Scientist: A phenylalanine in a loop is the lone aromatic residue at this site on our target, the RQC P-site tRNA stabilizing factor from the Terrabacteria group.

The target sequence is: MRLDKFLKVSRIIKRRSVASEVCGNGRVKLNGKVARASAEVKAGDILEISFGSGVSRVRITKVQETVRKDDAAELYEVMDGENLRQAAGPKAAQTAAAQADRTDK

The starting minibinder, 88 residues long, is: SPPPNEVTLNLNGVVVVLRIEGGRAILNFYDEDGNLDEEVIANMGIREPRSPREMKRAVRRFKRITRDVASFDVMLLAALALDYLNAQ

In silico complex, binder last:
Amino acid sequence: MRLDKFLKVSRIIKRRSVASEVCGNGRVKLNGKVARASAEVKAGDILEISFGSGVSRVRITKVQETVRKDDAAELYEVMDGENLRQAAGPKAAQTAAAQADRTDK
Amino acid sequence: SPPPNEVTLNLNGVVVVLRIEGGRAILNFYDEDGNLDEEVIANMGIREPRSPREMKRAVRRFKRITRDVASFDVMLLAALALDYLNAQ
């Protein structure tokens, strides 16, 4: 699966155009190497997403073309660094909303 | 020329505008048809930026404030806005 599509279907990045742009700016590494939006990803791969002064690392656990919003966090495991906002467990691993982080959708 | 309190990014036909006004940061995402898709507002309690340097500081502050409560899209857009401002 394309890296930019994975970022979208996993809901790590809501918008595919944003995912493509951050890949094009070299802010995403795949297994330690800067990756293009078109890079192929698979289970076991490590993604690093840069926010300037910090990074978030996720391990891809599975790749699926279509995933329900509530199950999207099951596609990856948050490792270290600046974490995706989570309250508890996989259901809480969704990207934080623009307001409160109590999204259980 | 764009106002010093505003950054506009065009991401493959998706327009994003970050504006610092009235002590608030206002981030608007527009879809490919130009309709408002999402609006994120953060109260910052700062004066409106009057220069690119002040805008850079404001965007760094916005990024910190939204880190724990906003989606990755918001945080990544703040980082992209800083990249744009630094390239000016």

Colleague: Every structure and outcome here comes from computation, and none from experiment. Each variant alters the running best binder and is compared with it.

Scientist: What does F29→I do, in the binder's third strand?

Colleague: The start has no reliable pose, so F29 has no contacts to describe. The variant comes out far ahead in the prediction and becomes the running best. I29 rests against target R15, where a smaller, branched side chain may fit better than a ring.

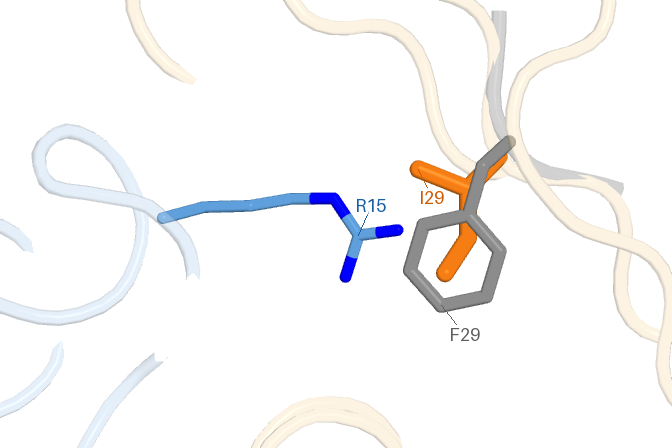
F29→I near target R15, with the old binder laid onto the new pose, the old side chain gray, the new one orange and target residues blue. Dashes in these pictures mark polar contacts in a single prediction; the description keeps to bonds found in a majority of the models.

Scientist: In the binder's second helix, D83 hydrogen-bonds to target N25 and forms a salt bridge with R27. What about D83→N?

Colleague: It comes out behind, so D83 stays. The asparagine only grazes those partners, and binder L80 loses target N25. Since the shape hardly changes, the missing negative charge is the likely cause.

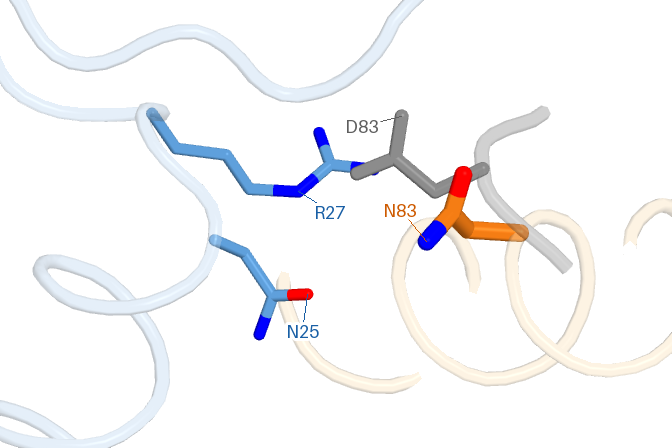
D83→N beside target N25 and R27.

Scientist: And I29→V with L76→E? I29 touches target R15, while L76, in the second helix, lies against target I13 and V22.

Colleague: The pair falls far behind and is dropped. No dependable pose emerges. Burying a charge among hydrophobic residues is probably costly, though this variant cannot separate the substitutions.

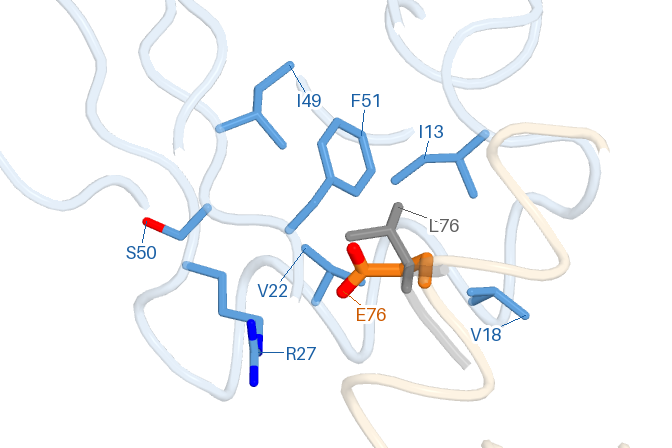
L76→E among target I13, V22, I49 and F51.

Scientist: Take D68→G with D73→E. Loop residue D68 brushes target Q86. D73, in the second helix, touches target I13 and K14, hydrogen-bonds to the backbone of K14 and R15, and pairs with R15's charge.

Colleague: The prediction puts this far ahead, and both are carried forward. E73 keeps those contacts and adds target V18, while G68 skims target E82. The pose shifts: binder R67 gains a salt bridge to target E82 and binder L76 reaches target I49, while binder E38 and M75 lose target K14 and N83, respectively. The longer acid, a more flexible loop, or both could be responsible.

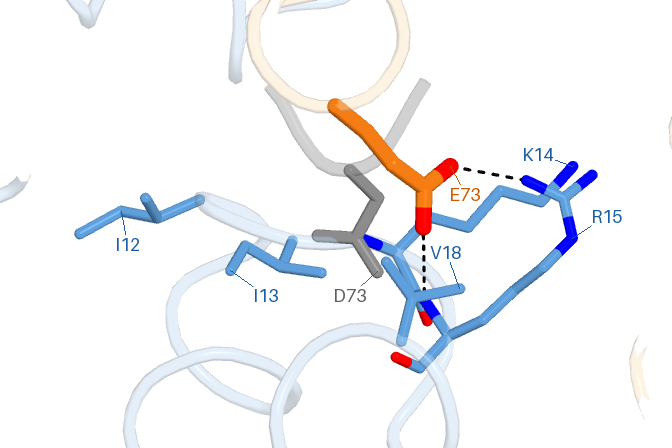
D73→E with target I13, K14, R15 and V18.

Scientist: What of E73→R with L80→S? E73 holds the target loop around R15, and L80, in the same helix, leans on target N25.

Colleague: That lands far behind, with no trustworthy pose. Arginine would plausibly repel target K14 and R15, and serine may also give up useful packing.

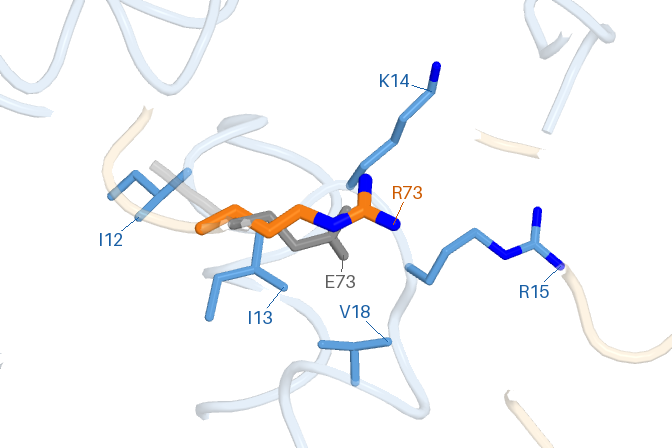
E73→R with target I13, K14, R15 and V18.

Scientist: Suppose that loop-binding glutamate changes by E73→Y, alongside E39→H in the fourth strand, where E39 has no steady target partner.

Colleague: This variant comes out far behind. Y73 touches target I13, K14 and V18 but lacks the salt bridge and backbone hydrogen bonds, and H39 hardly reaches target D101 and T103. As the pose moves, binder I29 and E38 lose target R15. The lost polar contacts at 73 seem the likelier cause, though H39 may contribute.

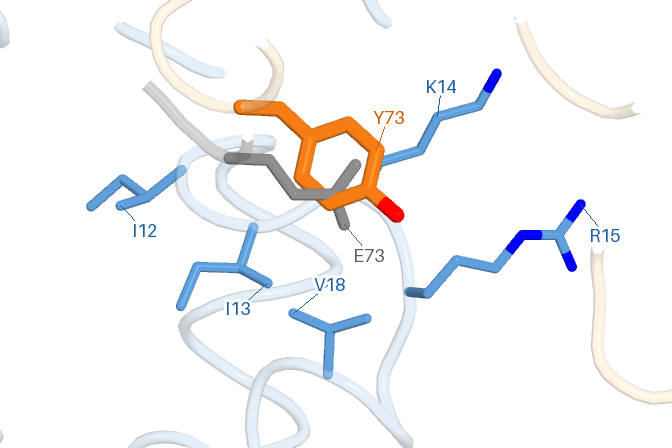
E73→Y with target I13, K14, R15 and V18.

Scientist: How about K63→M with F72→L? K63, in the first helix, hydrogen-bonds to the backbone of target F51, that lone aromatic. F72, in the second, contacts target I12, I49, F51, S56, E82 and L84.

Colleague: Together they come out ahead and join the running best. M63 lies against target F51, and L72 keeps target I49, F51, S56 and L84. In the shifted pose, binder R67 trades target E82 for the backbone of S53, and the backbone of binder A70 bonds to target N83. The pair may fit around F51 more comfortably, but neither earns the credit alone.

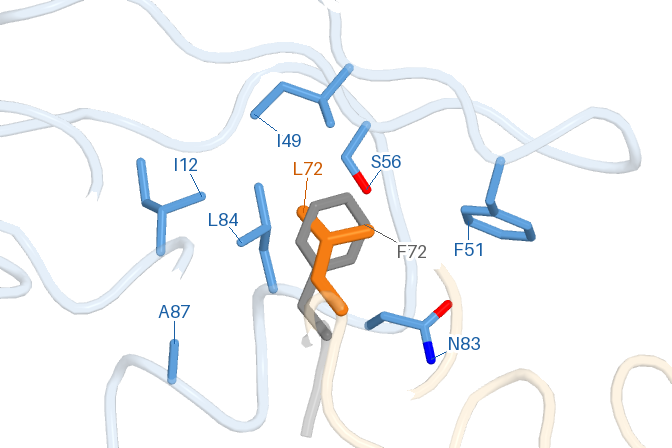
F72→L among target I12, I49, F51, S56 and L84.

Scientist: Consider L11→I with L76→H. L11, in the first strand, touches target E21, and L76 nestles among target I13, V22, I49 and F51.

Colleague: They come out far behind. I11 adds target V18, but H76 retains only V22, and the pose shifts. As with glutamate there, I suspect a polar side chain at 76 suits this hydrophobic patch poorly, although again it has company.

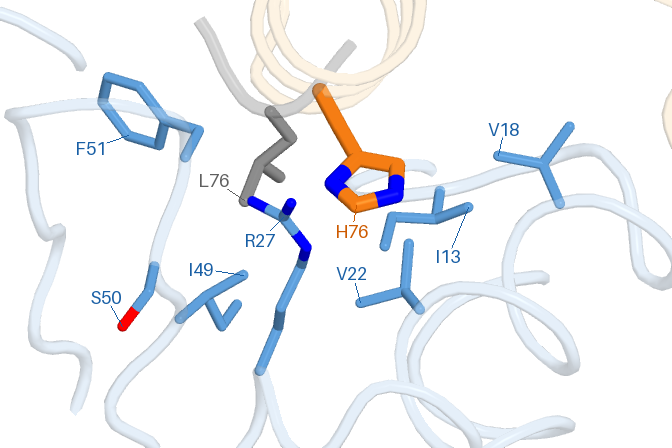
L76→H among target I13, V22, I49 and F51.

Scientist: Binder D83 still pairs with target R27. What happens with D83→E?

Colleague: It comes out about level, and the running best keeps D83. Glutamate preserves the salt bridge. Taken with the asparagine result, that suggests charge matters more here than length.

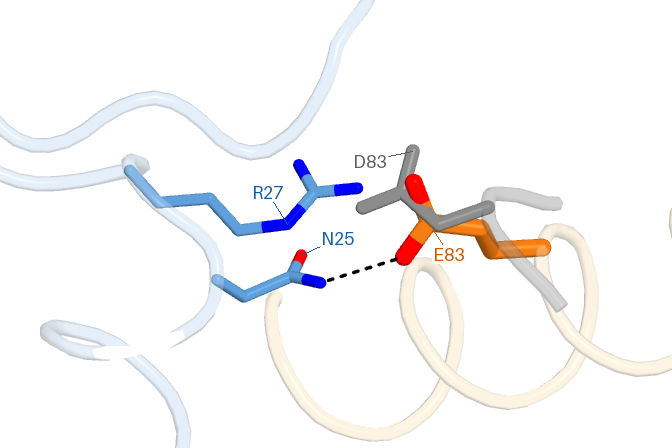
D83→E beside target N25 and R27.

Scientist: And L77→Y with A79→S, both in the second helix? L77 rests on target V18, and A79 on target F51.

Colleague: The prediction places them far behind. Both contacts persist, and S79 adds hydrogen bonding to target R27. However, binder I29 loses target R15, and binder E73 and R67 lose their bonds to the backbone of target R15 and S53, respectively. Perhaps the bulky tyrosine disturbs the fit near R15, though serine could share the blame.

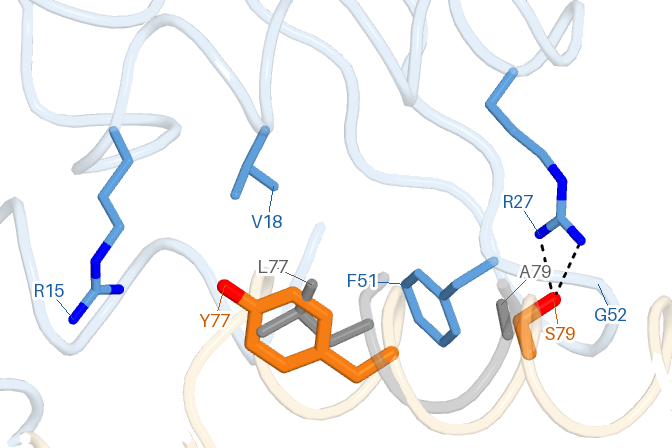
A79→S and L77→Y with target R15, V18, R27 and F51.

Scientist: What about V69→T? This loop valine hydrogen-bonds through its backbone to target Q86.

Colleague: The two designs are roughly even, so V69 stays. T69 makes only glancing contact with target N83, which suggests the Q86 bond contributes little.

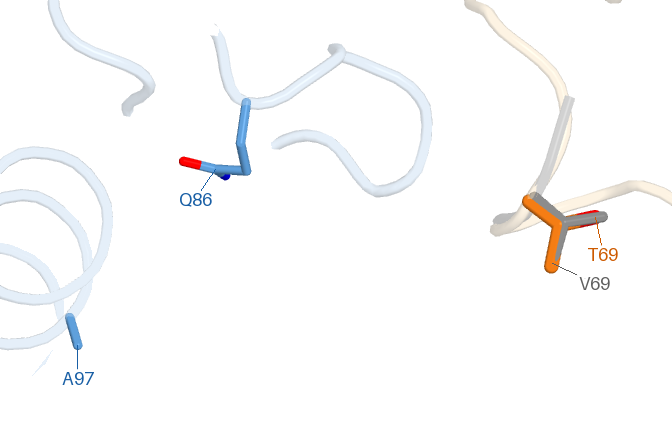
V69→T near target Q86 and A97.

Scientist: How does E73→K fare alone? E73 now touches target I13, R15 and V18, with a salt bridge to R15 and a hydrogen bond to its backbone.

Colleague: It ends up far behind, and no reliable pose remains. This isolates position 73. Lysine cannot accept hydrogen bonds from the backbone through its side chain, and it brings positive charge to a positive loop, which probably explains the loss.

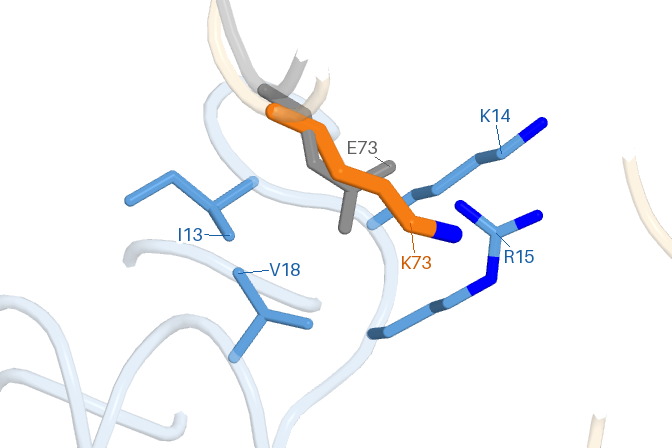
E73→K laid onto the earlier design's pose, with target I13, K14, R15 and V18.

Scientist: Take R67→T with L77→K. Loop residue R67 bonds to the backbone of target S53, and L77 touches target V18.

Colleague: Far behind in the prediction, and without a settled pose. Lysine may be unwelcome beside the target's hydrophobic V18 and positive R15, or threonine may be too short to reach S53. Their effects cannot be separated here.

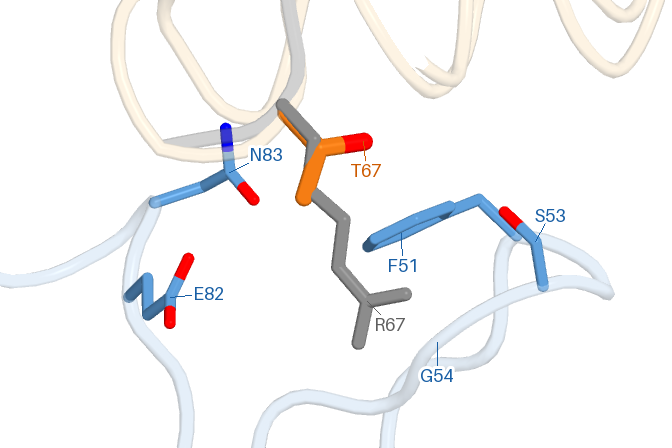
R67→T laid onto the earlier design's pose, with target F51, S53, G54, E82 and N83.

Scientist: In the second strand, binder V14 just brushes target R15 and S17. What does V14→L do?

Colleague: It comes out about even and is not kept. Leucine does reach far enough to lie against target R15, but that extra contact apparently adds little.

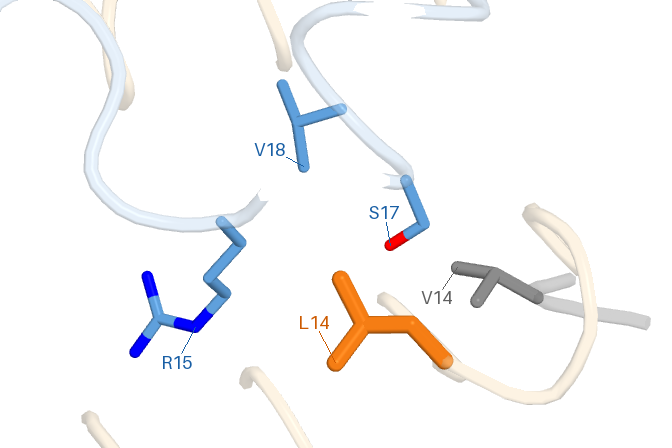
V14→L beside target R15, S17 and V18.

Scientist: And A79→D, where the alanine sits against target F51?

Colleague: Neither ahead nor behind to speak of, so A79 remains. Aspartate keeps F51, forms a salt bridge with target R27 and bonds to the backbone of target G52. Meanwhile binder R67 loses target S53 and binder L80 loses target N25, so gains and losses may cancel.

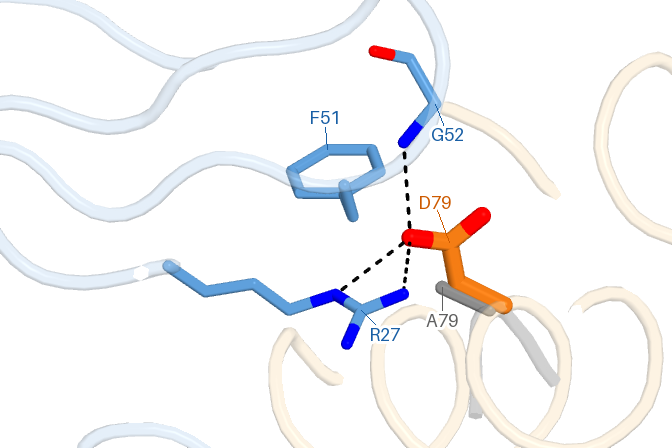
A79→D with target R27, F51 and G52.

Scientist: What about G68→K? The glycine's backbone hydrogen-bonds to target Q86.

Colleague: The prediction is essentially unchanged, and G68 stays. Lysine only skims target E82 and Q86, while the backbone of binder R67 gains a bond to target N83. This loop does not seem to need glycine's flexibility.

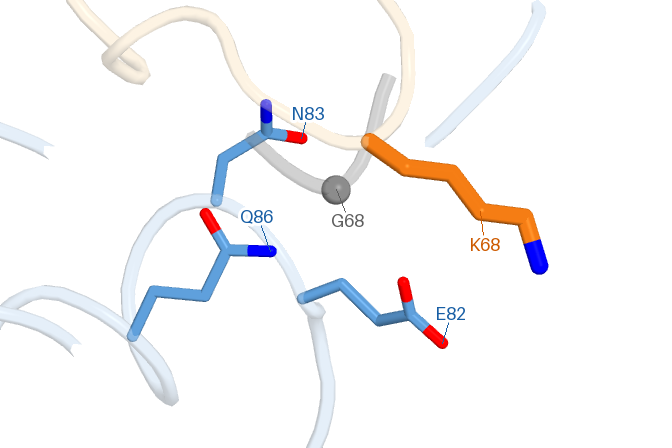
G68→K near target E82, N83 and Q86.

Scientist: Binder M75, in the second helix, lies against target F51. How does M75→W do?

Colleague: It comes out far behind. Tryptophan keeps F51 and adds target N83, while binder R67 swaps its bond to target S53 for a salt bridge with E82. Crowding is possible, but the contacts do not explain so large a drop.

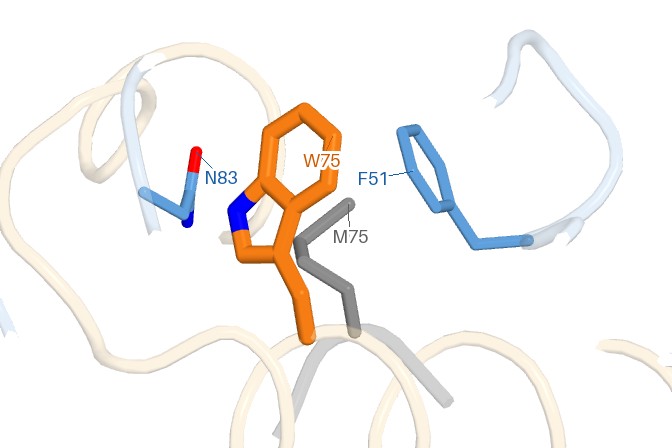
M75→W beside target F51 and N83.

Scientist: Consider I29→V with S71→E. I29 rests on target R15, and loop residue S71 scarcely meets target N83.

Colleague: This one is about level, and neither substitution is kept. V29 still touches R15, and E71 forms a salt bridge with target K14 without evident net benefit. Valine looks tolerable, which points toward L76→E as the trouble in the earlier pairing.

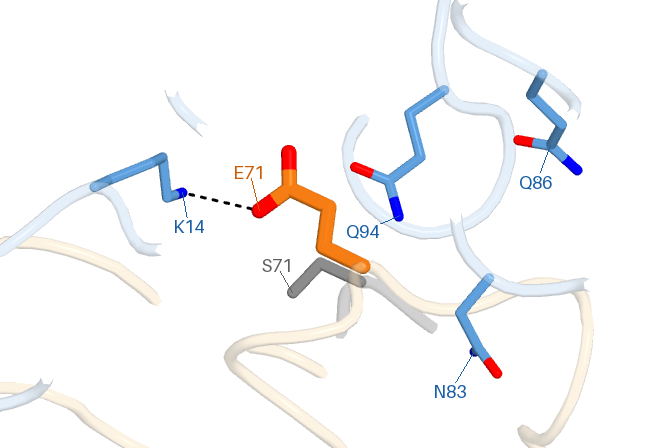
S71→E with target K14, N83, Q86 and Q94.

Scientist: And L77→I, where the leucine contacts target V18?

Colleague: It comes out ahead in the prediction and becomes the running best. I77 itself only grazes V18, but binder N12 gains packing and hydrogen bonds with target S17. The altered shape may let that binder loop settle closer, so the benefit appears indirect.

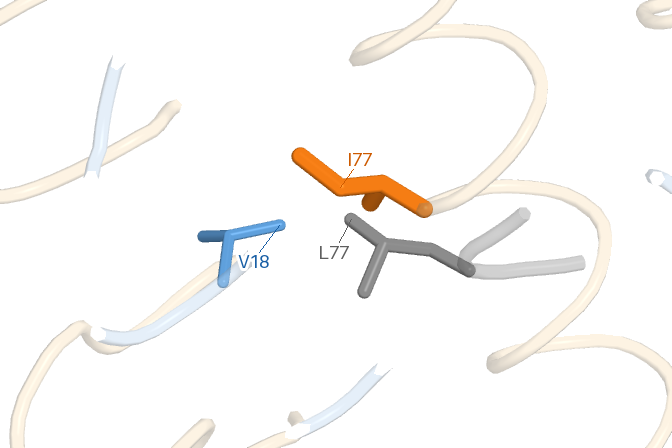
L77→I beside target V18.

Scientist: Which design is best overall?

Colleague: That one, carrying F29→I, K63→M, D68→G, F72→L, D73→E and L77→I. It comes out far ahead of the start, with a confidently predicted interface.

Its sequence is: SPPPNEVTLNLNGVVVVLRIEGGRAILNIYDEDGNLDEEVIANMGIREPRSPREMKRAVRRFMRITRGVASLEVMLIAALALDYLNAQ

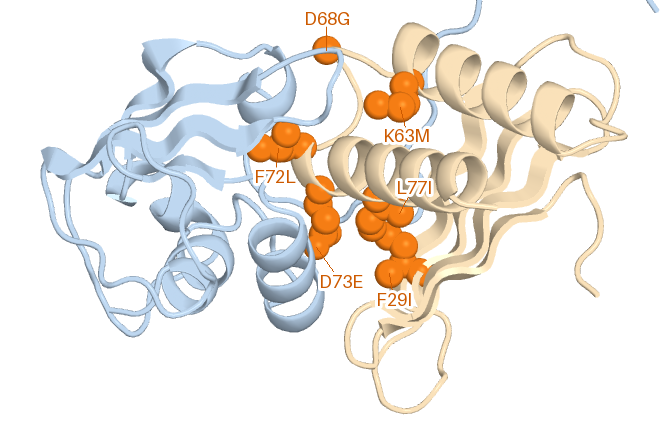
The whole final complex, with the target pale blue, the binder pale orange and side chains that differ from the start as orange spheres.

Scientist: So what does this target want from a binder?

Colleague: The predictions favor a helix with a hydrophobic face and acids placed to meet the target's arginines. Binder E73 pairs with target R15 and bonds to the backbone of K14 and R15, supported by binder D37 and E38 and a branched aliphatic residue at 29. At binder 83, either aspartate or glutamate serves to meet target R27.

For the hydrophobic patch, they favor moderately sized nonpolar side chains. Binder M63, L72, M75 and L76, along with A79, surround target F51, and L76 also reaches target I13, V22 and I49. Isoleucine is preferred at binder 77, near target V18. Binder positions 14, 68, 69, 71 and 79 tolerate some change, though added contacts there do not by themselves improve predicted binding.

The predictions argue against a positive charge at binder 73, a neutral amide at 83, phenylalanine at 29 and tryptophan at 75. Less certainly, because those substitutions come in pairs, they also disfavor tyrosine at 73, polar residues at 76, and tyrosine or lysine at 77.